# Interface substitutions in a nanobody against an Asgard Sm domain-containing protein

The target is an Sm domain-containing protein from the Asgard group.

Target sequence: MNYQMAAYNSQPINRLRKAHNNFIGIKLKDNREYRGYLDAQDQHMNIVLRNAMEFYKGEKIAAYGKVFIRGNNIVWIQIDLTAEK

Starting nanobody, numbered sequentially: EVQLVESGGRLVRTGGSLRLSCAASGRIFGAVALGWFRQAPGKEREVVAAIKWNNNKPWHADFVKGRFTISRDNAKNTVYLQMNSLKPEDTAVYYCAALFFDESAGDLLTYWGQGTQVTVSS

In silico complex, binder last:
Amino acid sequence: MNYQMAAYNSQPINRLRKAHNNFIGIKLKDNREYRGYLDAQDQHMNIVLRNAMEFYKGEKIAAYGKVFIRGNNIVWIQIDLTAEK
Amino acid sequence: EVQLVESGGRLVRTGGSLRLSCAASGRIFGAVALGWFRQAPGKEREVVAAIKWNNNKPWHADFVKGRFTISRDNAKNTVYLQMNSLKPEDTAVYYCAALFFDESAGDLLTYWGQGTQVTVSS
């Protein structure tokens, strides 16, 4: 027997299109986070970011023009971020 | 296309245990990771545990290490979160999520479940 809760959008979806200048977040196994604009991605979660910022424990600790992040170090890719203005 | 349905959330006492399930239905080929997130009132949603699809390698956040265990049943396309030694601060809505790579478009996408409430009382 299935219950339906009050939400009618049962499966919200986010899509990160490579043709867009998407601002994303990358959570790593060692609790570091990168935020930047997606430049390249593949099926192994290897990621290249432009104008990337590195965070640790919520604090910005570095910035990079371009960074390559190996997929095996990635815990999750957050694609619903809004870039600060 | 893909549906994620969480179950198992309920009220438990401090020190108790609970097992959450996330059944994935639909076309799940192309998934790269599945994970459990939680959101307490007034807080941002945070990753609790994740598991890679291709090698079944688990990861757990430091605040649940040793207490929670993510696992997967490949035959049932179901992901579990075993929660032991529960504390009141574990009270939250728990969400299942799936990360996919759409090879034809080169896009990443995330599916979210609707959540299941876990409440830990003293």

All structures here are computed, and the effect of each substitution is inferred from those predictions rather than measured.

## 1. W59L/A105Q/Y111L

The predicted effect of W59L/A105Q/Y111L is negative relative to the starting nanobody, which remains the reference. There, binder W59 in CDR2 lies against target K29 and V75 and hydrogen-bonds to the K29 backbone. In CDR3, Y111 covers target I13 and A105 grazes target K18. The variant cannot be placed reliably, so the loss of aromatic surface is only a plausible cause.

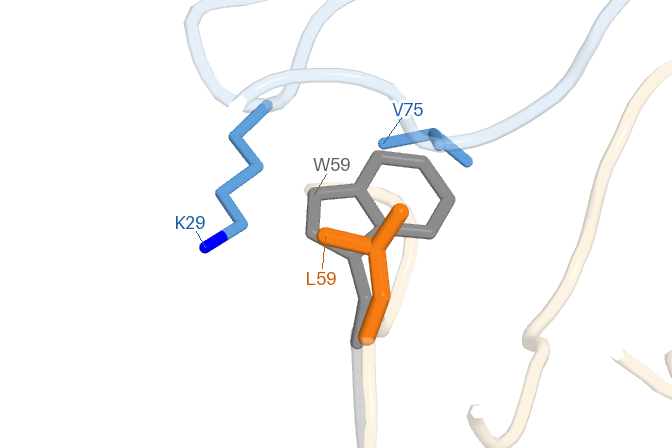
W59L overlaid on the reference pose, with the old side chain gray, the new one orange, and target K29 and V75 blue. Throughout, dashed lines are the polar contacts of just the one model drawn; the text goes by what most predictions agree on, which may be fewer bonds.

## 2. K52N/F101N/L108H

K52N/F101N/L108H is computed to be unfavorable, and its pose is uncertain. In the reference, binder L108 sits among target L16, Q41 and I77, F101 rests on target D42 and Q43, and binder K52 makes only marginal contact. Polar replacements may sacrifice useful CDR3 packing.

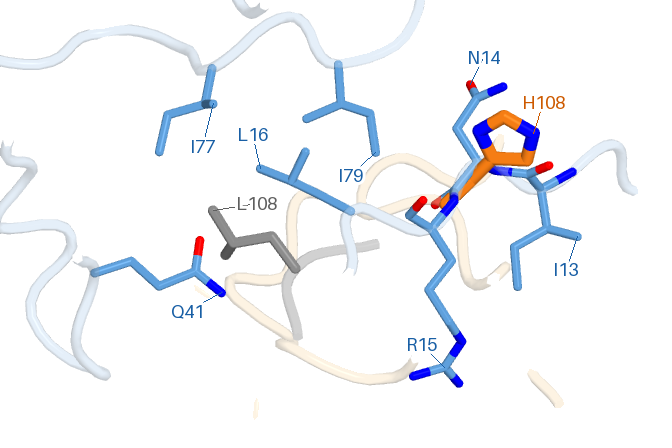
L108H overlaid on the reference pose near target L16, Q41 and I77.

## 3. L108Y/T110E

L108Y/T110E has a strongly positive predicted effect and becomes the reference. Binder Y108 gives up leucine's backbone pairing with target L16, but keeps Q41 and I77, adds M45, and hydrogen-bonds to the backbone of D42, Q43 and M45. A ring with a hydroxyl tip seems suited to this mix of nonpolar surface and exposed backbone.

Binder E110 trades threonine's backbone pairing with target N14 for hydrogen bonds to W76 and the I79 backbone. Binder K52 also gains a bond to the target I74 backbone. Either substitution, or both, could drive the gain.

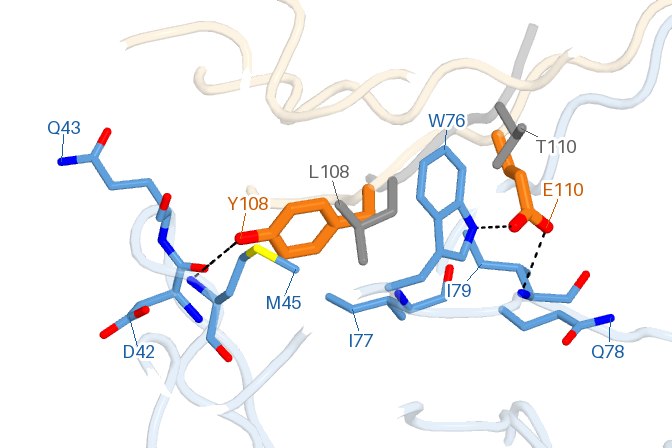
L108Y/T110E with target D42, Q43, M45, W76 and I79.

## 4. F101N/Y108I

For F101N/Y108I, the predicted effect is negative. Binder N101 only brushes target Q43, where phenylalanine covered both D42 and Q43. Binder I108 pairs with the target L16 backbone and still touches M45, but has no hydroxyl to reproduce tyrosine's hydrogen bonds. The pose also shifts, separating binder V32 from target M45, so several losses may contribute.

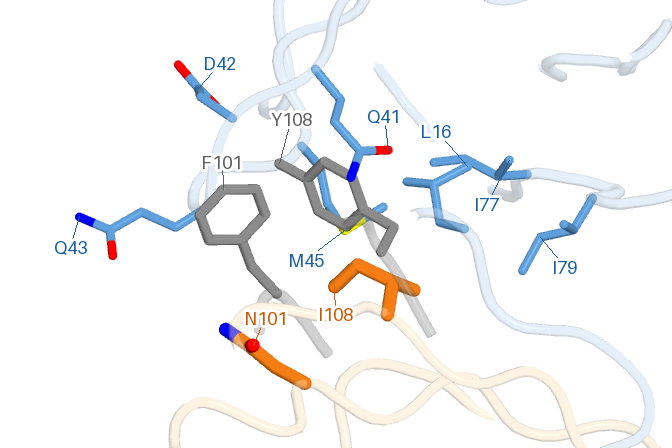
F101N/Y108I with target L16, D42, Q43 and M45.

## 5. L34R/Y111P

L34R/Y111P comes out strongly unfavorable in the prediction, with no dependable placement. Reference residue L34 in CDR1 only skims target W76, while binder Y111 contacts target I13. Position 34 usually faces a nanobody's core, where arginine would fit poorly, and proline could distort CDR3.

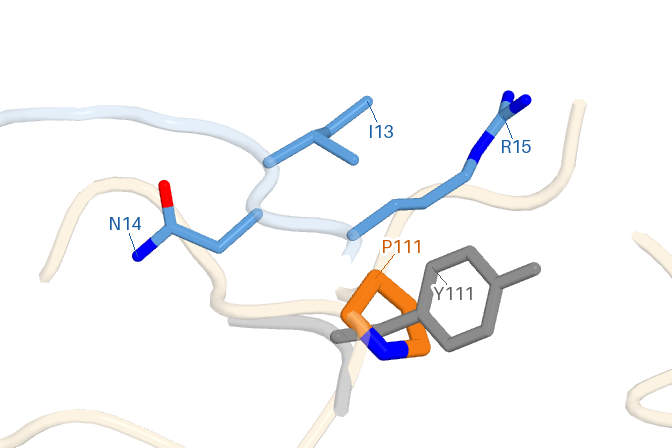
Y111P superimposed on the reference pose beside target I13, N14 and R15.

## 6. A97V/E110D

The computed effect of A97V/E110D is negative. Binder V97 meets target W76 just as alanine does. Binder D110, however, bonds to target N14 instead of W76 and I79, and the pose moves. Aspartate preserves the charge, so its shorter reach may be the problem, although valine's added bulk could also matter.

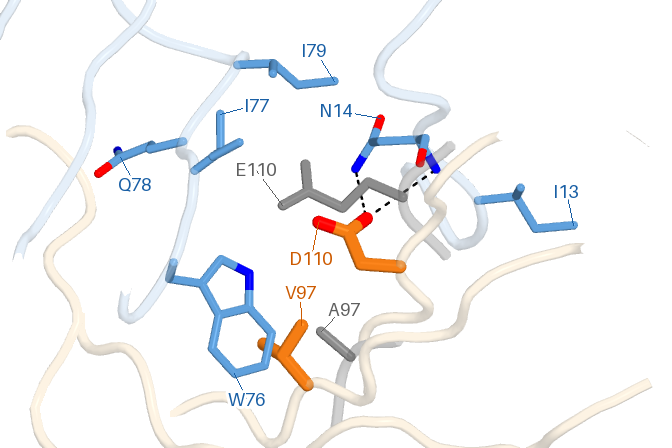
A97V/E110D with target N14, W76 and I79.

## 7. F101I/Y111W

F101I/Y111W is predicted to be unfavorable. Binder I101 has no consistent target contact, abandoning D42 and Q43. In a shifted pose, binder W111 lies along target S10, Q11 and P12 rather than I13. Hydrophobicity alone may be insufficient at 101, where a flat ring offers more reach than a branched side chain.

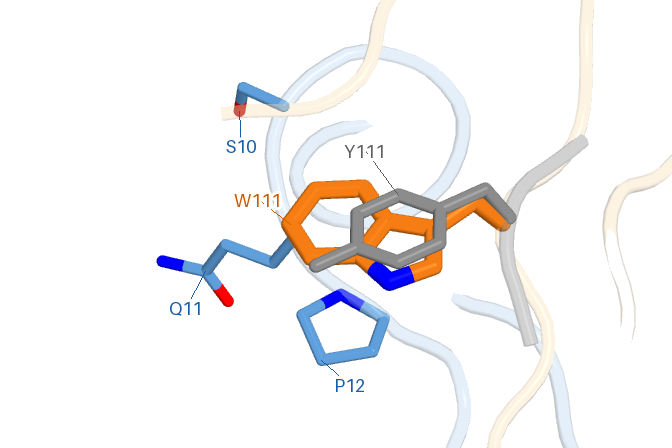
Y111W near target S10, Q11 and P12, with the reference binder overlaid on the new pose.

## 8. W59Y/Y108V

With W59Y/Y108V, the predicted effect is strongly negative. No trustworthy pose emerges, leaving only the reference contacts to reason from. Binder W59 spans target K27, K29 and V75, which a smaller ring may cover less well. Valine at 108 lacks both the length and the hydroxyl that let tyrosine reach the target backbone around D42.

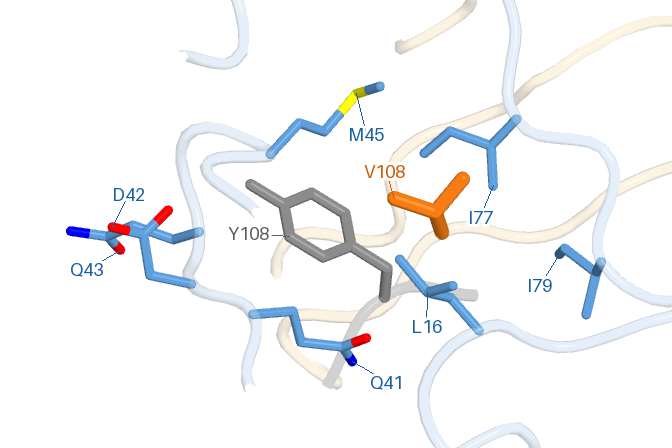
Y108V with target Q41, D42, Q43 and M45.

## 9. A97F/F101N

A97F/F101N is computed to be highly unfavorable, and the binder's position is unresolved. Binder A97 already touches target W76, so phenylalanine may crowd it. Asparagine at 101 again removes the ring that rests on target D42 and Q43.

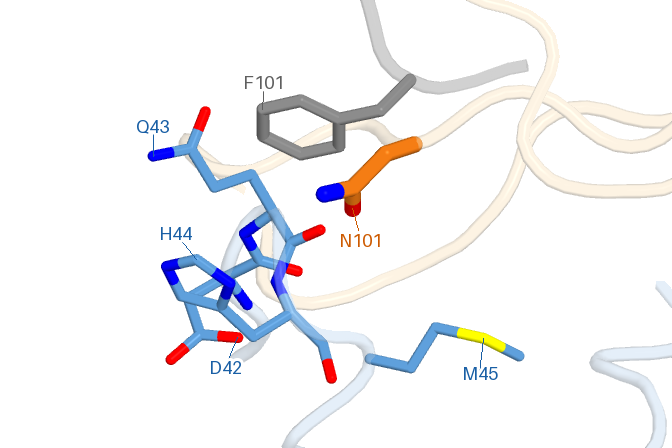
F101N overlaid on the reference pose beside target D42, Q43, H44 and M45.

## 10. L34F/W59I

The prediction for L34F/W59I is strongly negative, without a reliable pose. Isoleucine cannot supply the broad face or side-chain hydrogen-bond donor that binder W59 offers target K29. Binder L34 has little interface contact, so phenylalanine there might instead disturb the nanobody's own packing.

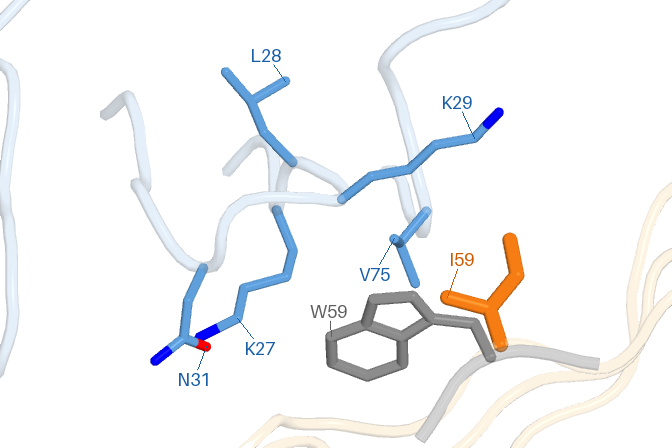
W59I superimposed on the reference pose near target K27, K29 and V75.

## 11. A98E/Y111E

A98E/Y111E has a large negative predicted effect. In the reference, binder A98 lightly touches target W76 and binder Y111 leans on target I13. Carboxylates would be poor partners for these nonpolar side chains, though the variant's pose is too uncertain to confirm that explanation.

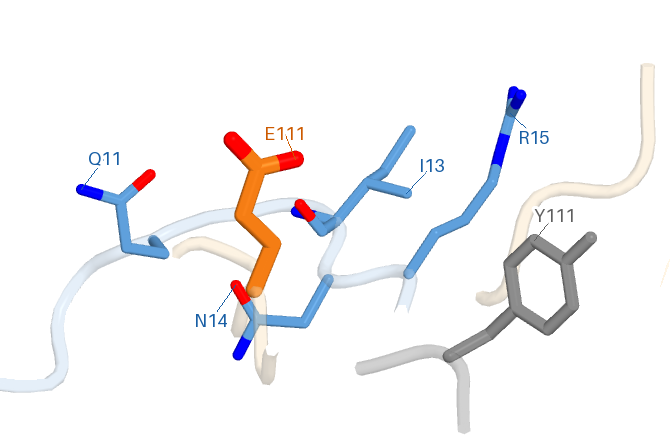
Y111E overlaid on the reference pose near target Q11, I13, N14 and R15.

## 12. F29S/A33I/K57D

F29S/A33I/K57D is computed to be favorable, and these substitutions join L108Y/T110E in the reference. In CDR1, I33 keeps alanine's contact with target W76 and extends to M45. In CDR2, D57 forms a salt bridge with target K29, where lysine had no lasting contact. Binder position 29 makes no steady contact before or after.

The pose shifts, and binder K52 gains hydrogen bonds to the target G71 and N72 backbone, though it also approaches the like-charged K29. Fuller hydrophobic packing and the new charge pair plausibly share the credit.

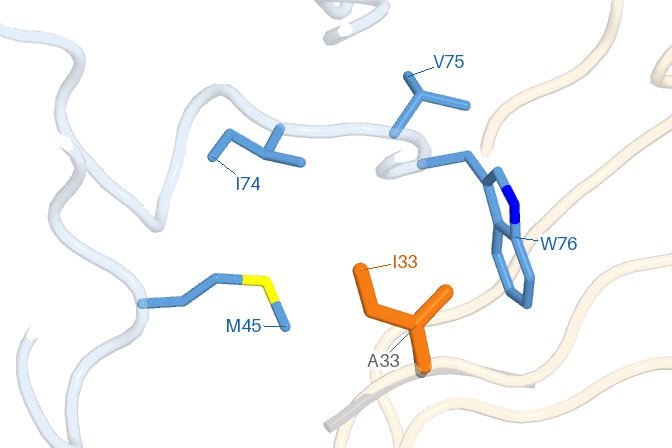
A33I with target M45, I74 and W76, with the earlier binder overlaid on the new pose.

## 13. L99Y/D107F

The predicted effect of L99Y/D107F is strongly negative. Binder Y99 keeps target W76 and I77 but exchanges M45 for I79. Binder D107 hydrogen-bonds to target Q41 and the L16 and R17 backbone, whereas F107 lies against K18 and H20. As the pose moves, binder G106 and Y108 lose backbone hydrogen bonds too, suggesting that this stretch of CDR3 is unseated.

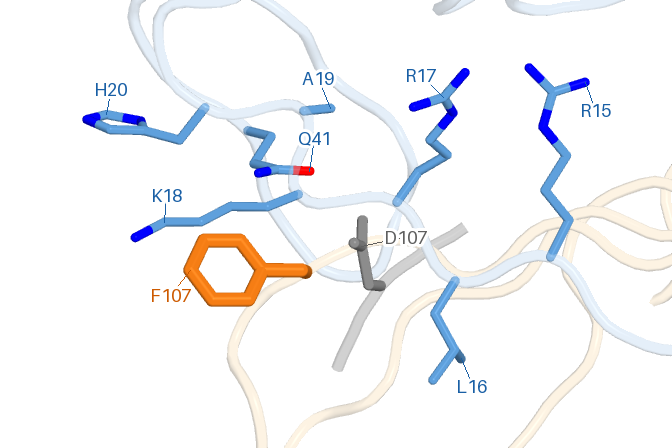
D107F with target L16, R17, K18, H20 and Q41.

## 14. D107E/E110Q

D107E/E110Q is unfavorable in the prediction. Binder E107 swaps aspartate's hydrogen bonds for salt bridges with target R15 and R17. Binder Q110 retains the backbone pairing with target I13 and N14 that E110 makes in the current reference, but loses the additional hydrogen bond and packing with N14. Binder L99 also loses target M45. These losses may outweigh the salt bridges.

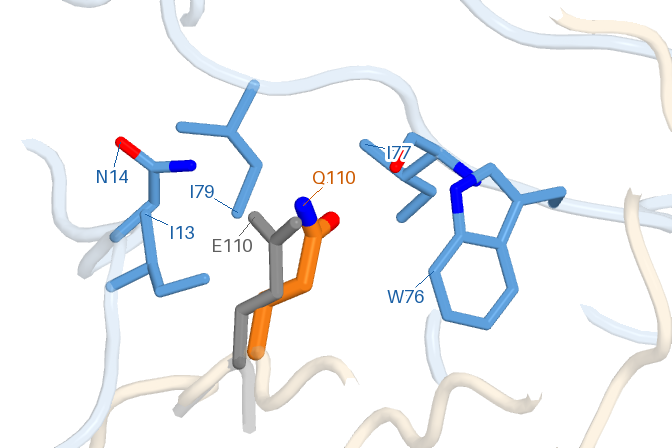
E110Q with target I13, N14, W76 and I79.

## 15. F100V/D107E

For F100V/D107E, the predicted effect is positive, and this design becomes the reference. Binder E107 again bridges to target R15 and R17, now with binder E110 intact. Neither phenylalanine nor valine at 100 contacts the target consistently, so contacts do not reveal that substitution's role. The comparison suggests that E110Q is the liability in design 14, although F100V prevents a clean attribution.

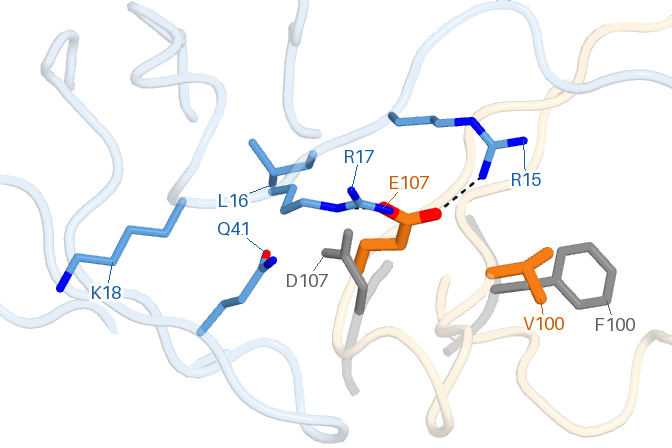
F100V/D107E with target R15, L16, R17 and Q41.

## 16. Y108I/E110A

Y108I/E110A is computed to be strongly unfavorable. Binder I108 preserves contact with target L16, Q41 and M45 but loses the hydrogen bonds to the D42, Q43 and M45 backbone. Binder A110 keeps only backbone pairing with target N14, giving up I13, W76 and I79. Much of the backbone pairing survives, which points to the side chains as the costly loss.

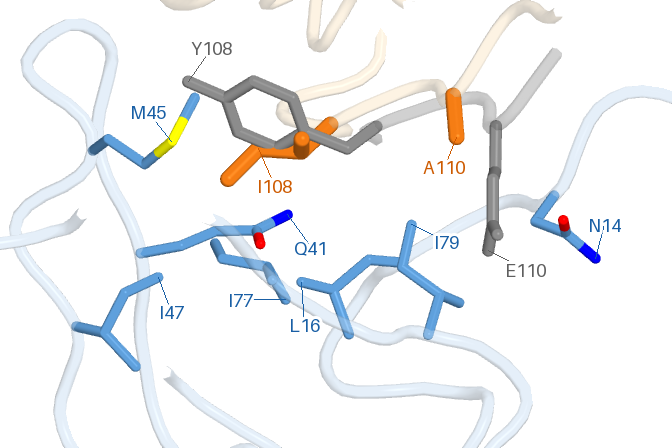
Y108I/E110A with target N14, L16, Q41, M45 and I79.

## What the predictions favor

The best design overall is design 15, carrying F29S/A33I/K57D/F100V/D107E/L108Y/T110E. It is computed to be far more favorable than the start, with a confidently modelled interface.

Final sequence: EVQLVESGGRLVRTGGSLRLSCAASGRISGAVILGWFRQAPGKEREVVAAIKWNNNDPWHADFVKGRFTISRDNAKNTVYLQMNSLKPEDTAVYYCAALVFDESAGEYLEYWGQGTQVTVSS

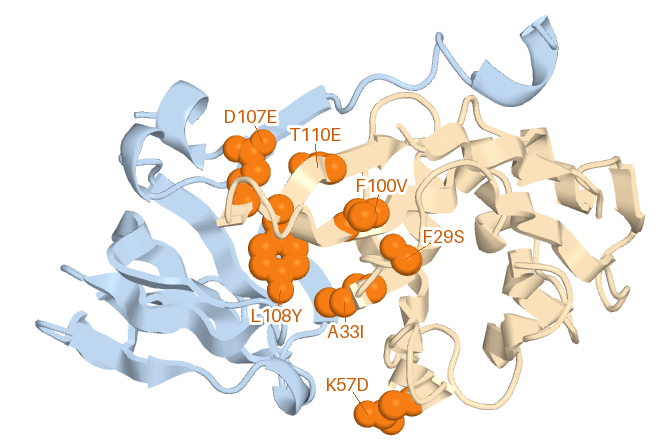
The final complex, with the target pale blue, the binder pale orange, and side chains that differ from the start as orange spheres.

The predictions favor a CDR3 that pairs with the target backbone at I13, N14 and L16 and adds long side chains with polar tips. That means tyrosine at 108 for the target backbone around D42 to M45, glutamate at 110 for target N14, W76 and I79, and glutamate at 107 for target R15 and R17.

The target's M45/W76 patch suits nonpolar binder residues: I33, F37, L99 and a small A97. Target K29 is served by binder W59 and an acidic residue at 57, while binder F101 and Y111 provide rings for target D42/Q43 and S10 to P12, respectively.

The predictions disfavor designs that replace W59, F101 or Y111, put a branched aliphatic residue at 108, shorten or neutralize E110, or add bulk at 34 or 97 to 99. Every design changes several residues at once, so these preferences are inferred from combinations and are firmest where the pattern recurs.